Researcher: The target is protein SLM4 from Cyberlindnera fabianii: MVMLVARNFDDLLRQGLTPVPTTSKIVHALTITQPSGTPLSTVTQANDTHSLTKVKMYALVAVRQGISEEVSRLEIEDKDVYCCLVPGTQLGVVAVCEKGYPQGIIIKRMRNLRENLTELKKFEIDEEYGDGY

The starting design is a 94-residue minibinder: DVVVIRISKEEILLTLLDPLLEFLDRIEDDFDHDDDDEFDAEYIRYVIERFKASGNFSEEIIRLLEELFRMIVEFIRKNGSRVVDIVEFILRLQ

Computed backbone of the complex, before any changes:
Amino acid sequence: MVMLVARNFDDLLRQGLTPVPTTSKIVHALTITQPSGTPLSTVTQANDTHSLTKVKMYALVAVRQGISEEVSRLEIEDKDVYCCLVPGTQLGVVAVCEKGYPQGIIIKRMRNLRENLTELKKFEIDEEYGDGY
Amino acid sequence: DVVVIRISKEEILLTLLDPLLEFLDRIEDDFDHDDDDEFDAEYIRYVIERFKASGNFSEEIIRLLEELFRMIVEFIRKNGSRVVDIVEFILRLQ
Repeated sequence: MVMLVARNFDDLLRQGLTPVPTTSKIVHALTITQPSGTPLSTVTQANDTHSLTKVKMYALVAVRQGISEEVSRLEIEDKDVYCCLVPGTQLGVVAVCEKGYPQGIIIKRMRNLRENLTELKKFEIDEEYGDGY
Repeated sequence: DVVVIRISKEEILLTLLDPLLEFLDRIEDDFDHDDDDEFDAEYIRYVIERFKASGNFSEEIIRLLEELFRMIVEFIRKNGSRVVDIVEFILRLQ
């Protein structure tokens, strides 16, 4: 069973995987997590050789090391992992990036995701009154 | 400007042991002592705590982790696919 909230997360996360023409480096995965590090939604690149398990474990490690509203970068093995808390929620956003992925781009994308996730949650509260649309 | 934190292999392992310990805490009161399965939460906790304290990757400890993996998977198959993934990832860090 997939909750409507979880489905909306996938669509938002896939926007952050869009290739950027200024670099060949990629974002391997984007994940929304609970405070425990448990993933609610994870999206990956179509031809990425990374296993879903490995990506989820990097996200778990990042969240458990400490997460704040400011975007931080963790260097985990051969990856750059960015994470932040969605203000007013208990949700974490984690991006697992190829090492050397442009920092300015991923930080901006994560800030956009953070804003959209905050707004999406407000709309779902309203739609619960309006029949859970 | 961005806070940068380098995470060592040891920190990855130690961090992933915490959710395993939390799982053991959840099941300690519900552990069935009268069945024939050999799931011993106290022993598993002891091994994890010993490994966490030492960070030792000796051959003996790796063998114990492999035994723990088999026991954990059998016990929590219905409720614990995440725990299995954590254990498998830890073993692959070797």

How does it sit?

Modeller: Its first strand pairs with the target's strand at R73 and E75. Its first helix lies against target L60, V61, R64 and Q65, and its fourth reaches target T38, T53 and M57. All structures and outcomes here are computed, not measured. Each variant is compared with the working design, the best so far.

Researcher: Take I to T at position 7 and L to M at 16. I7 packs on target Q65, L74 and I76, and L16 on target L60 and V61. Keep or toss?

Modeller: Toss; predicted binding worsens sharply, with no reliable pose. Polar threonine may suit that greasy patch poorly, but either edit could be responsible.

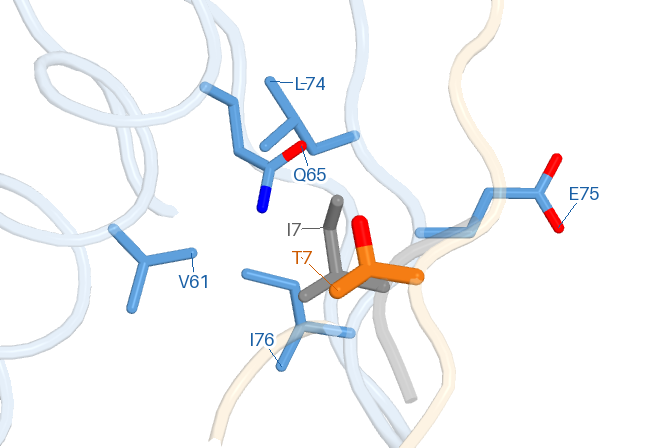
I to T at position 7 near target Q65, L74 and I76, with the old side chain gray, the new one orange and target residues blue. The close-ups each come from a single predicted structure, whose polar contacts are dashed; a bond that most other predictions lack is treated as absent in the text.

Researcher: Estimate the effect of V to E at position 3 and E to L at 11. V3 makes a backbone hydrogen bond with target R73; E11 grazes target Q65.

Modeller: They likely impair binding severely. No dependable pose emerges, and the old contacts don't explain why.

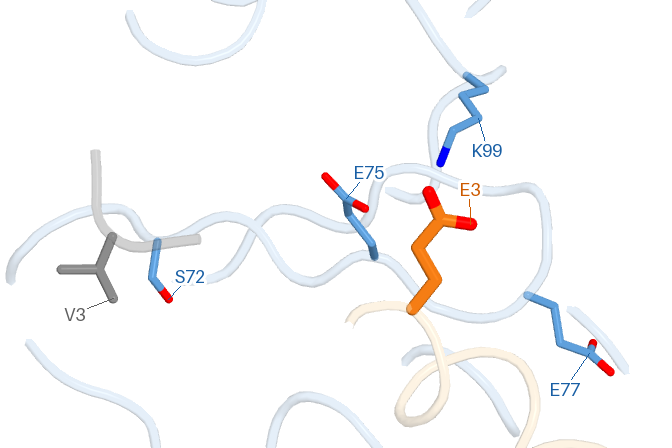
V to E at position 3, overlaid on the earlier pose, with target S72, E75, E77 and K99.

Researcher: I5 pairs its backbone with target R73 and E75, and P19 rests on target R64. Do I to R at position 5 and P to A at 19 make the binder less effective?

Modeller: No, more effective in the prediction, so both enter the working design. R5 keeps the pairing and adds a hydrogen bond to target Q65, while A19 still rests on R64. The added bond may help, as may removing a proline from a helix.

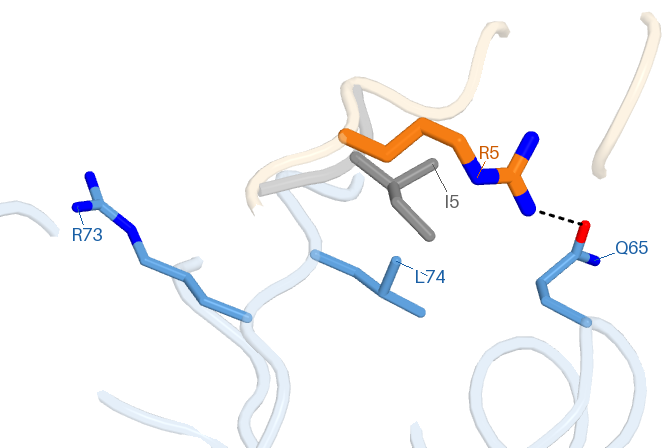
I to R at position 5, with target Q65, R73 and L74.

Researcher: I86 and F89 both touch target M57. Should I worry about I to Y at position 86 with F to V at 89?

Modeller: No, predicted binding stays about level, and the working design stands. The pose shifts: Y86 hydrogen-bonds to target T38 and packs on P39 and L60, while V89 touches target T53 and M57. One side chain's growth may offset the other's shrinkage.

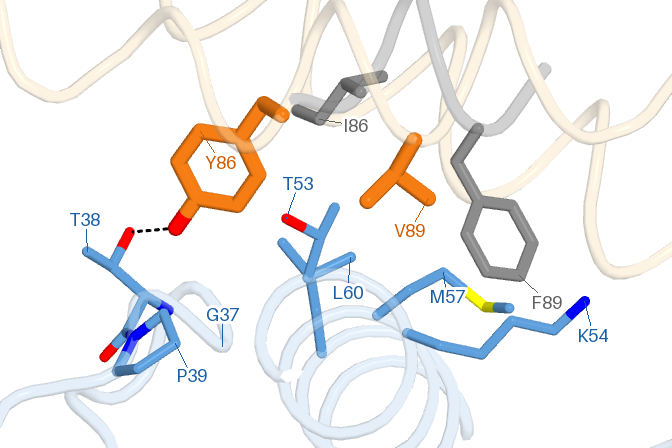
I to Y at position 86 and F to V at 89, with target T38, P39, T53, M57 and L60.

Researcher: A19 packs on target R64, and E22 forms a salt bridge with it. Keep or toss A to Q at position 19 and E to Q at 22?

Modeller: Toss; modelled binding worsens. Q19 contacts target L60 instead, and Q22 only hydrogen-bonds to R64. Losing that charge pair may hurt, although binder D18 forms a replacement.

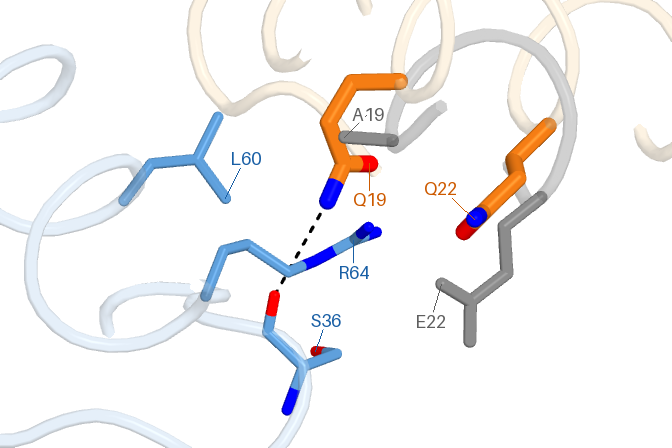
A to Q at position 19 and E to Q at 22, with target S36, L60 and R64.

Researcher: What do you estimate for I to V at position 7 and R to Q at 82? I7 sits on target Q65, L74 and I76; R82 hydrogen-bonds to target T38.

Modeller: They likely maintain binding, and neither is adopted. V7 keeps the same contacts, while Q82 only brushes T38 and its surroundings. A smaller hydrophobic residue seems adequate at 7, and R82's bond looks dispensable.

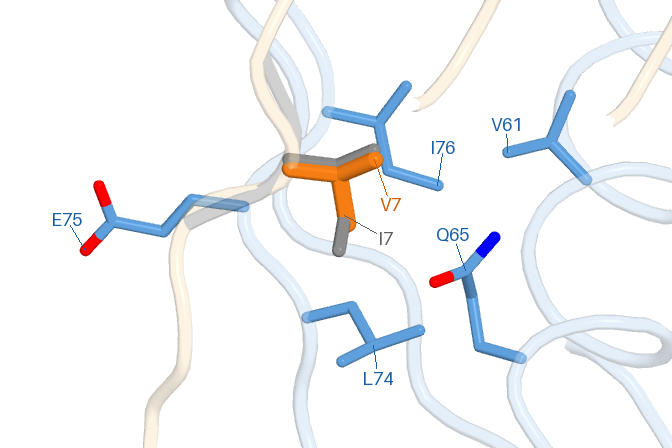
I to V at position 7, with target V61, Q65, L74 and I76.

Researcher: Is the binder less effective with V to T at position 4 and I to M at 7? V4 lies on target R73 and E75, and I7 on its usual patch.

Modeller: No, about equally effective as modelled, so the working design stays. T4 retains only R73. M7 holds the patch and also reaches target V61, suggesting room for different nonpolar shapes.

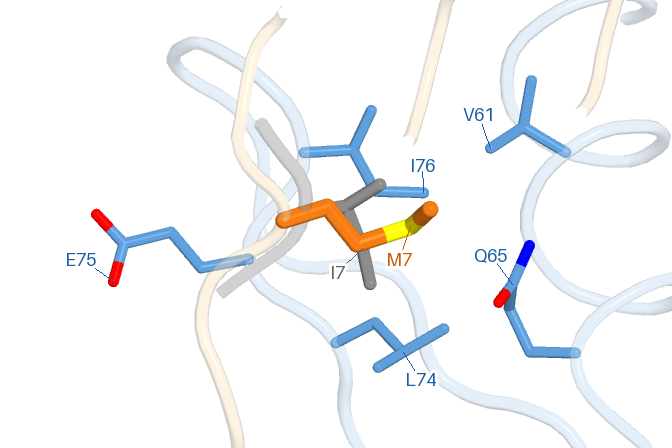
I to M at position 7, with target V61, Q65, L74 and I76.

Researcher: R5 hydrogen-bonds to target Q65, and E22 pairs with target R64. Might R to D at position 5 and E to Q at 22 wreck binding?

Modeller: Yes, it is predicted to worsen greatly, leaving no credible pose. Q22 appeared earlier in a milder loss, so I suspect D5: aspartate is short and favors strands poorly.

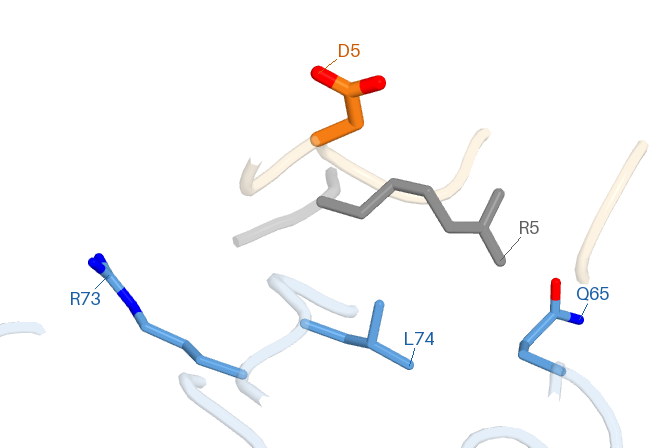
R to D at position 5, with target Q65, R73 and L74.

Researcher: Keep or toss D to M at position 85 and R to I at 92? D85 touches target T53, and R92 sits near the like charge of target K54.

Modeller: Keep both; predicted binding improves. The pose shifts, with M85 packing on target T38 and P39, and I92 on target T53, K54 and M57. Relieved repulsion and added nonpolar packing could both contribute.

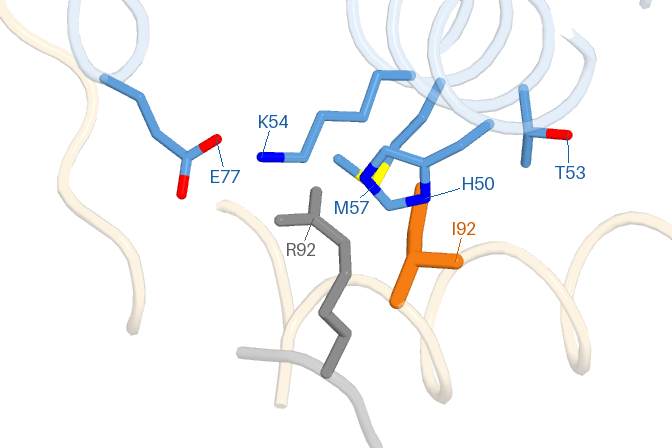
R to I at position 92, with target T53, K54 and M57.

Researcher: Estimate V to L at position 3 with D to P at 18. V3 now just grazes target R73, and D18 target R64.

Modeller: They likely impair binding, so both are dropped. L3 regains a backbone bond to R73, but P18 has no lasting contact, and binder F23, R82 and M85 lose packing around target S36 and T38. Proline may distort the first helix.

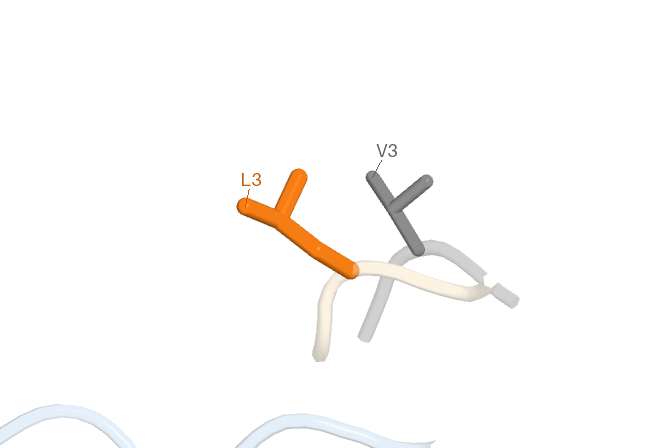
V to L at position 3, with no target residue close enough to draw.

Researcher: I7 still covers target Q65, L74 and I76, and I86 now touches target L60. Do I to H at position 7 and I to Y at 86 weaken the binder?

Modeller: Yes, greatly in the prediction, with no trustworthy pose. Y86 was tolerated before, though in a different setting, so polar histidine on that hydrophobic patch is the likelier cause.

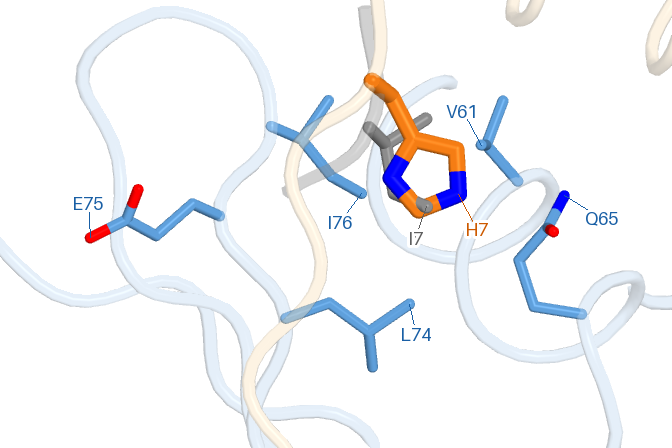
I to H at position 7, with target V61, Q65, L74 and I76.

Researcher: D18 skims target R64, and R26 skims target S36. Should D to W at position 18 and R to H at 26 worry me?

Modeller: No, predicted binding rises greatly, and both carry forward. W18 still only skims R64, and H26 has no stable contact, so their own contacts don't explain it. The effect may be indirect: binder K9 gains a salt bridge with target E77, and L16 returns to target V61.

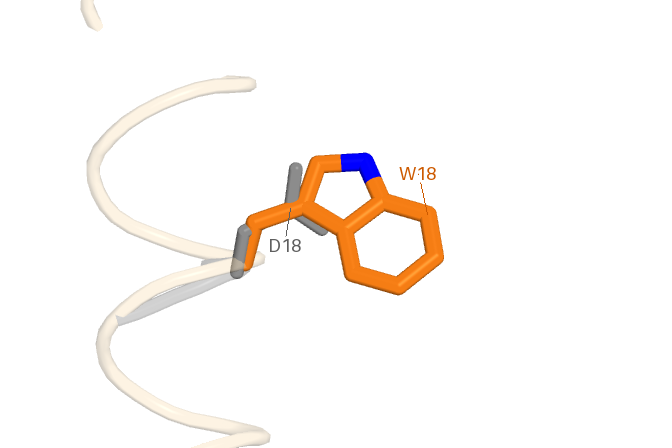
D to W at position 18, with no target residue close enough to draw.

Researcher: F89 now spans target T53, K56, M57 and L60, while L91 makes no lasting target contact. F to I at position 89 and L to E at 91: keep or toss?

Modeller: Toss; predicted binding falls steeply, without a reliable pose. Isoleucine may cover too little, though valine was tolerated earlier alongside Y86. A charge at 91 could instead unsettle the binder's fold.

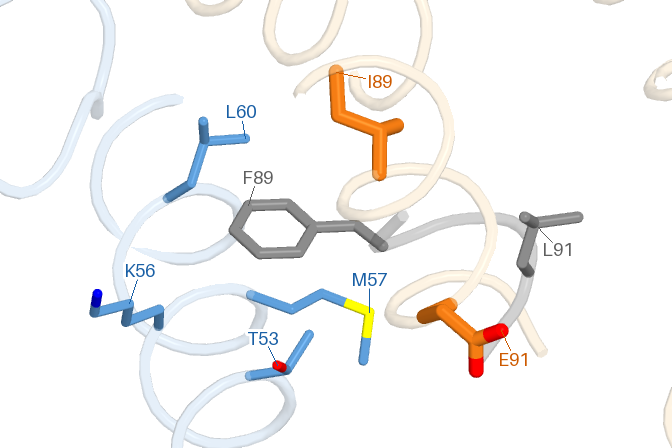
F to I at position 89 and L to E at 91, overlaid on the earlier pose, with target T53, K56, M57 and L60.

Researcher: Your estimate for I to K at position 12 and F to Y at 89? I12 packs on target V61, I76 and E77, and F89 on the helix around target M57.

Modeller: They likely impair binding badly, and no convincing pose forms. Both put polar groups against largely nonpolar surfaces, so either could be the cause.

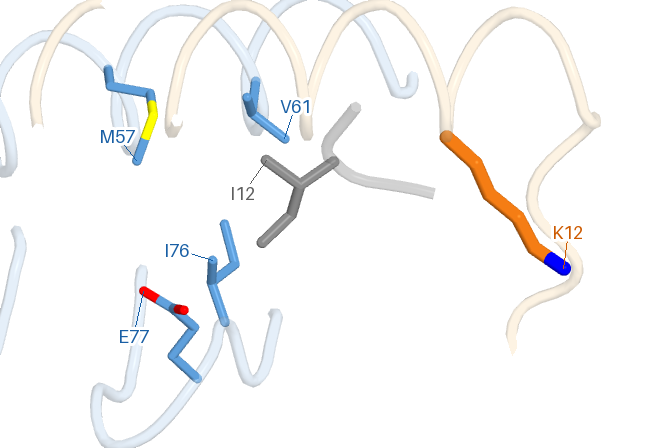
I to K at position 12, overlaid on the earlier pose, with target M57, V61, I76 and E77.

Researcher: R6 lies against target E75, and I92 against target T53 and K54. Do R to K at position 6 and I to F at 92 reduce effectiveness?

Modeller: Yes, by a large predicted margin. K6 keeps E75 and F92 adds target S51, but binder L16 loses target V61. The bulkier ring may nudge the binder, though the contacts hardly explain so large a drop.

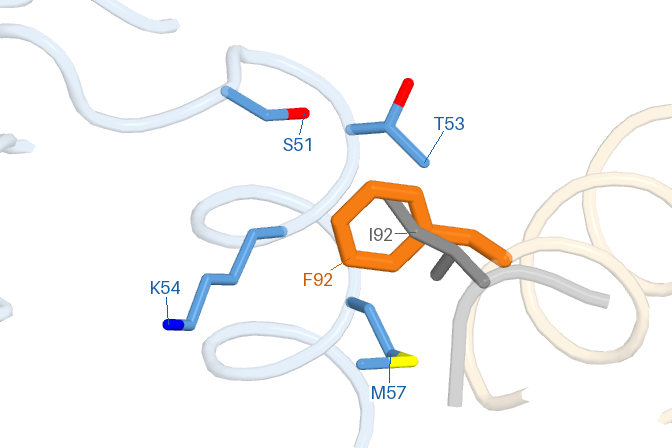
I to F at position 92, with target S51, T53, K54 and M57.

Researcher: V4 rests on target R73, and R6 on target E75. Could V to N at position 4 with R to K at 6 be trouble?

Modeller: Yes, binding is expected to worsen sharply. Both contacts survive, but binder K9 and I12 lose target E77, and L16 loses target V61. Asparagine may weaken the strand. K6 is also suspect, appearing in two large losses, though never alone.

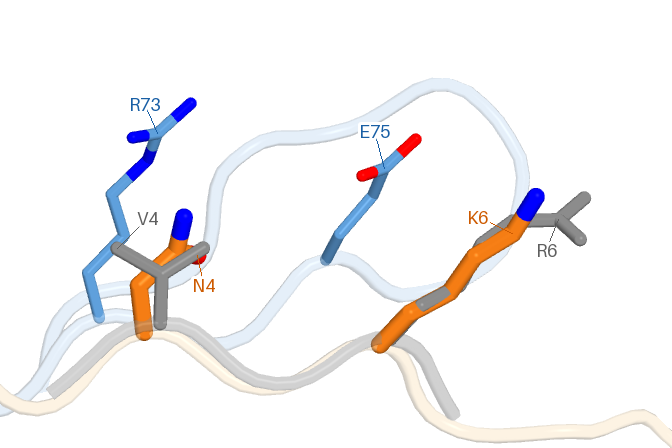
V to N at position 4 and R to K at 6, with target R73 and E75.

Researcher: V2 packs on target R73, Q103 and I107, and V3 bonds to R73's backbone. Keep or toss V to N at position 2 and V to L at 3?

Modeller: Toss; modelled binding is far worse. N2 merely brushes Q103, L3 loses steady contact, and binder K9's salt bridge disappears. Losing the nonpolar anchor at 2 may loosen this end, though L3 also featured in an earlier loss.

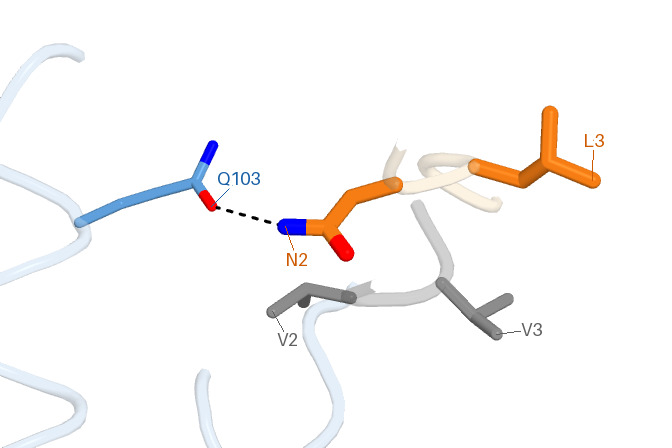
V to N at position 2 and V to L at 3, with the old binder overlaid on the new pose, beside target Q103.

Researcher: Which design comes out best?

Modeller: The one carrying R5, W18, A19, H26, M85 and I92. Its predicted binding is far better than the start's, with a confidently modelled interface.

Its sequence is: DVVVRRISKEEILLTLLWALLEFLDHIEDDFDHDDDDEFDAEYIRYVIERFKASGNFSEEIIRLLEELFRMIVEFIRKNGSRVVMIVEFILILQ

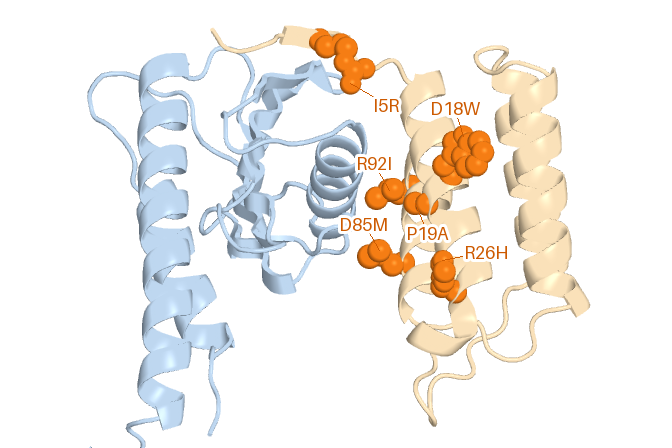
The final complex, with the target pale blue, the binder pale orange and the changed side chains as orange spheres.

Researcher: What does this target want from a binder?

Modeller: The predictions favor a strand paired with target R73 and E75, with valine at binder position 2, arginine at 5 reaching target Q65, and isoleucine, valine or methionine at 7. On the first helix, they favor hydrophobic residues at 12 and 16 against target V61, and charge pairs from K9 to target E77 and E22 to target R64. On the fourth, they favor nonpolar M85, I86, F89 and I92 across target T38, P39 and T53 to L60. W18 and H26 are favored together, for unclear reasons.

They disfavor polar residues at 2, 7 and 12, aspartate at 5, proline in the first helix, and possibly lysine at 6 or a positive charge beside target K54. Because edits came in pairs, each single-position preference remains an inference.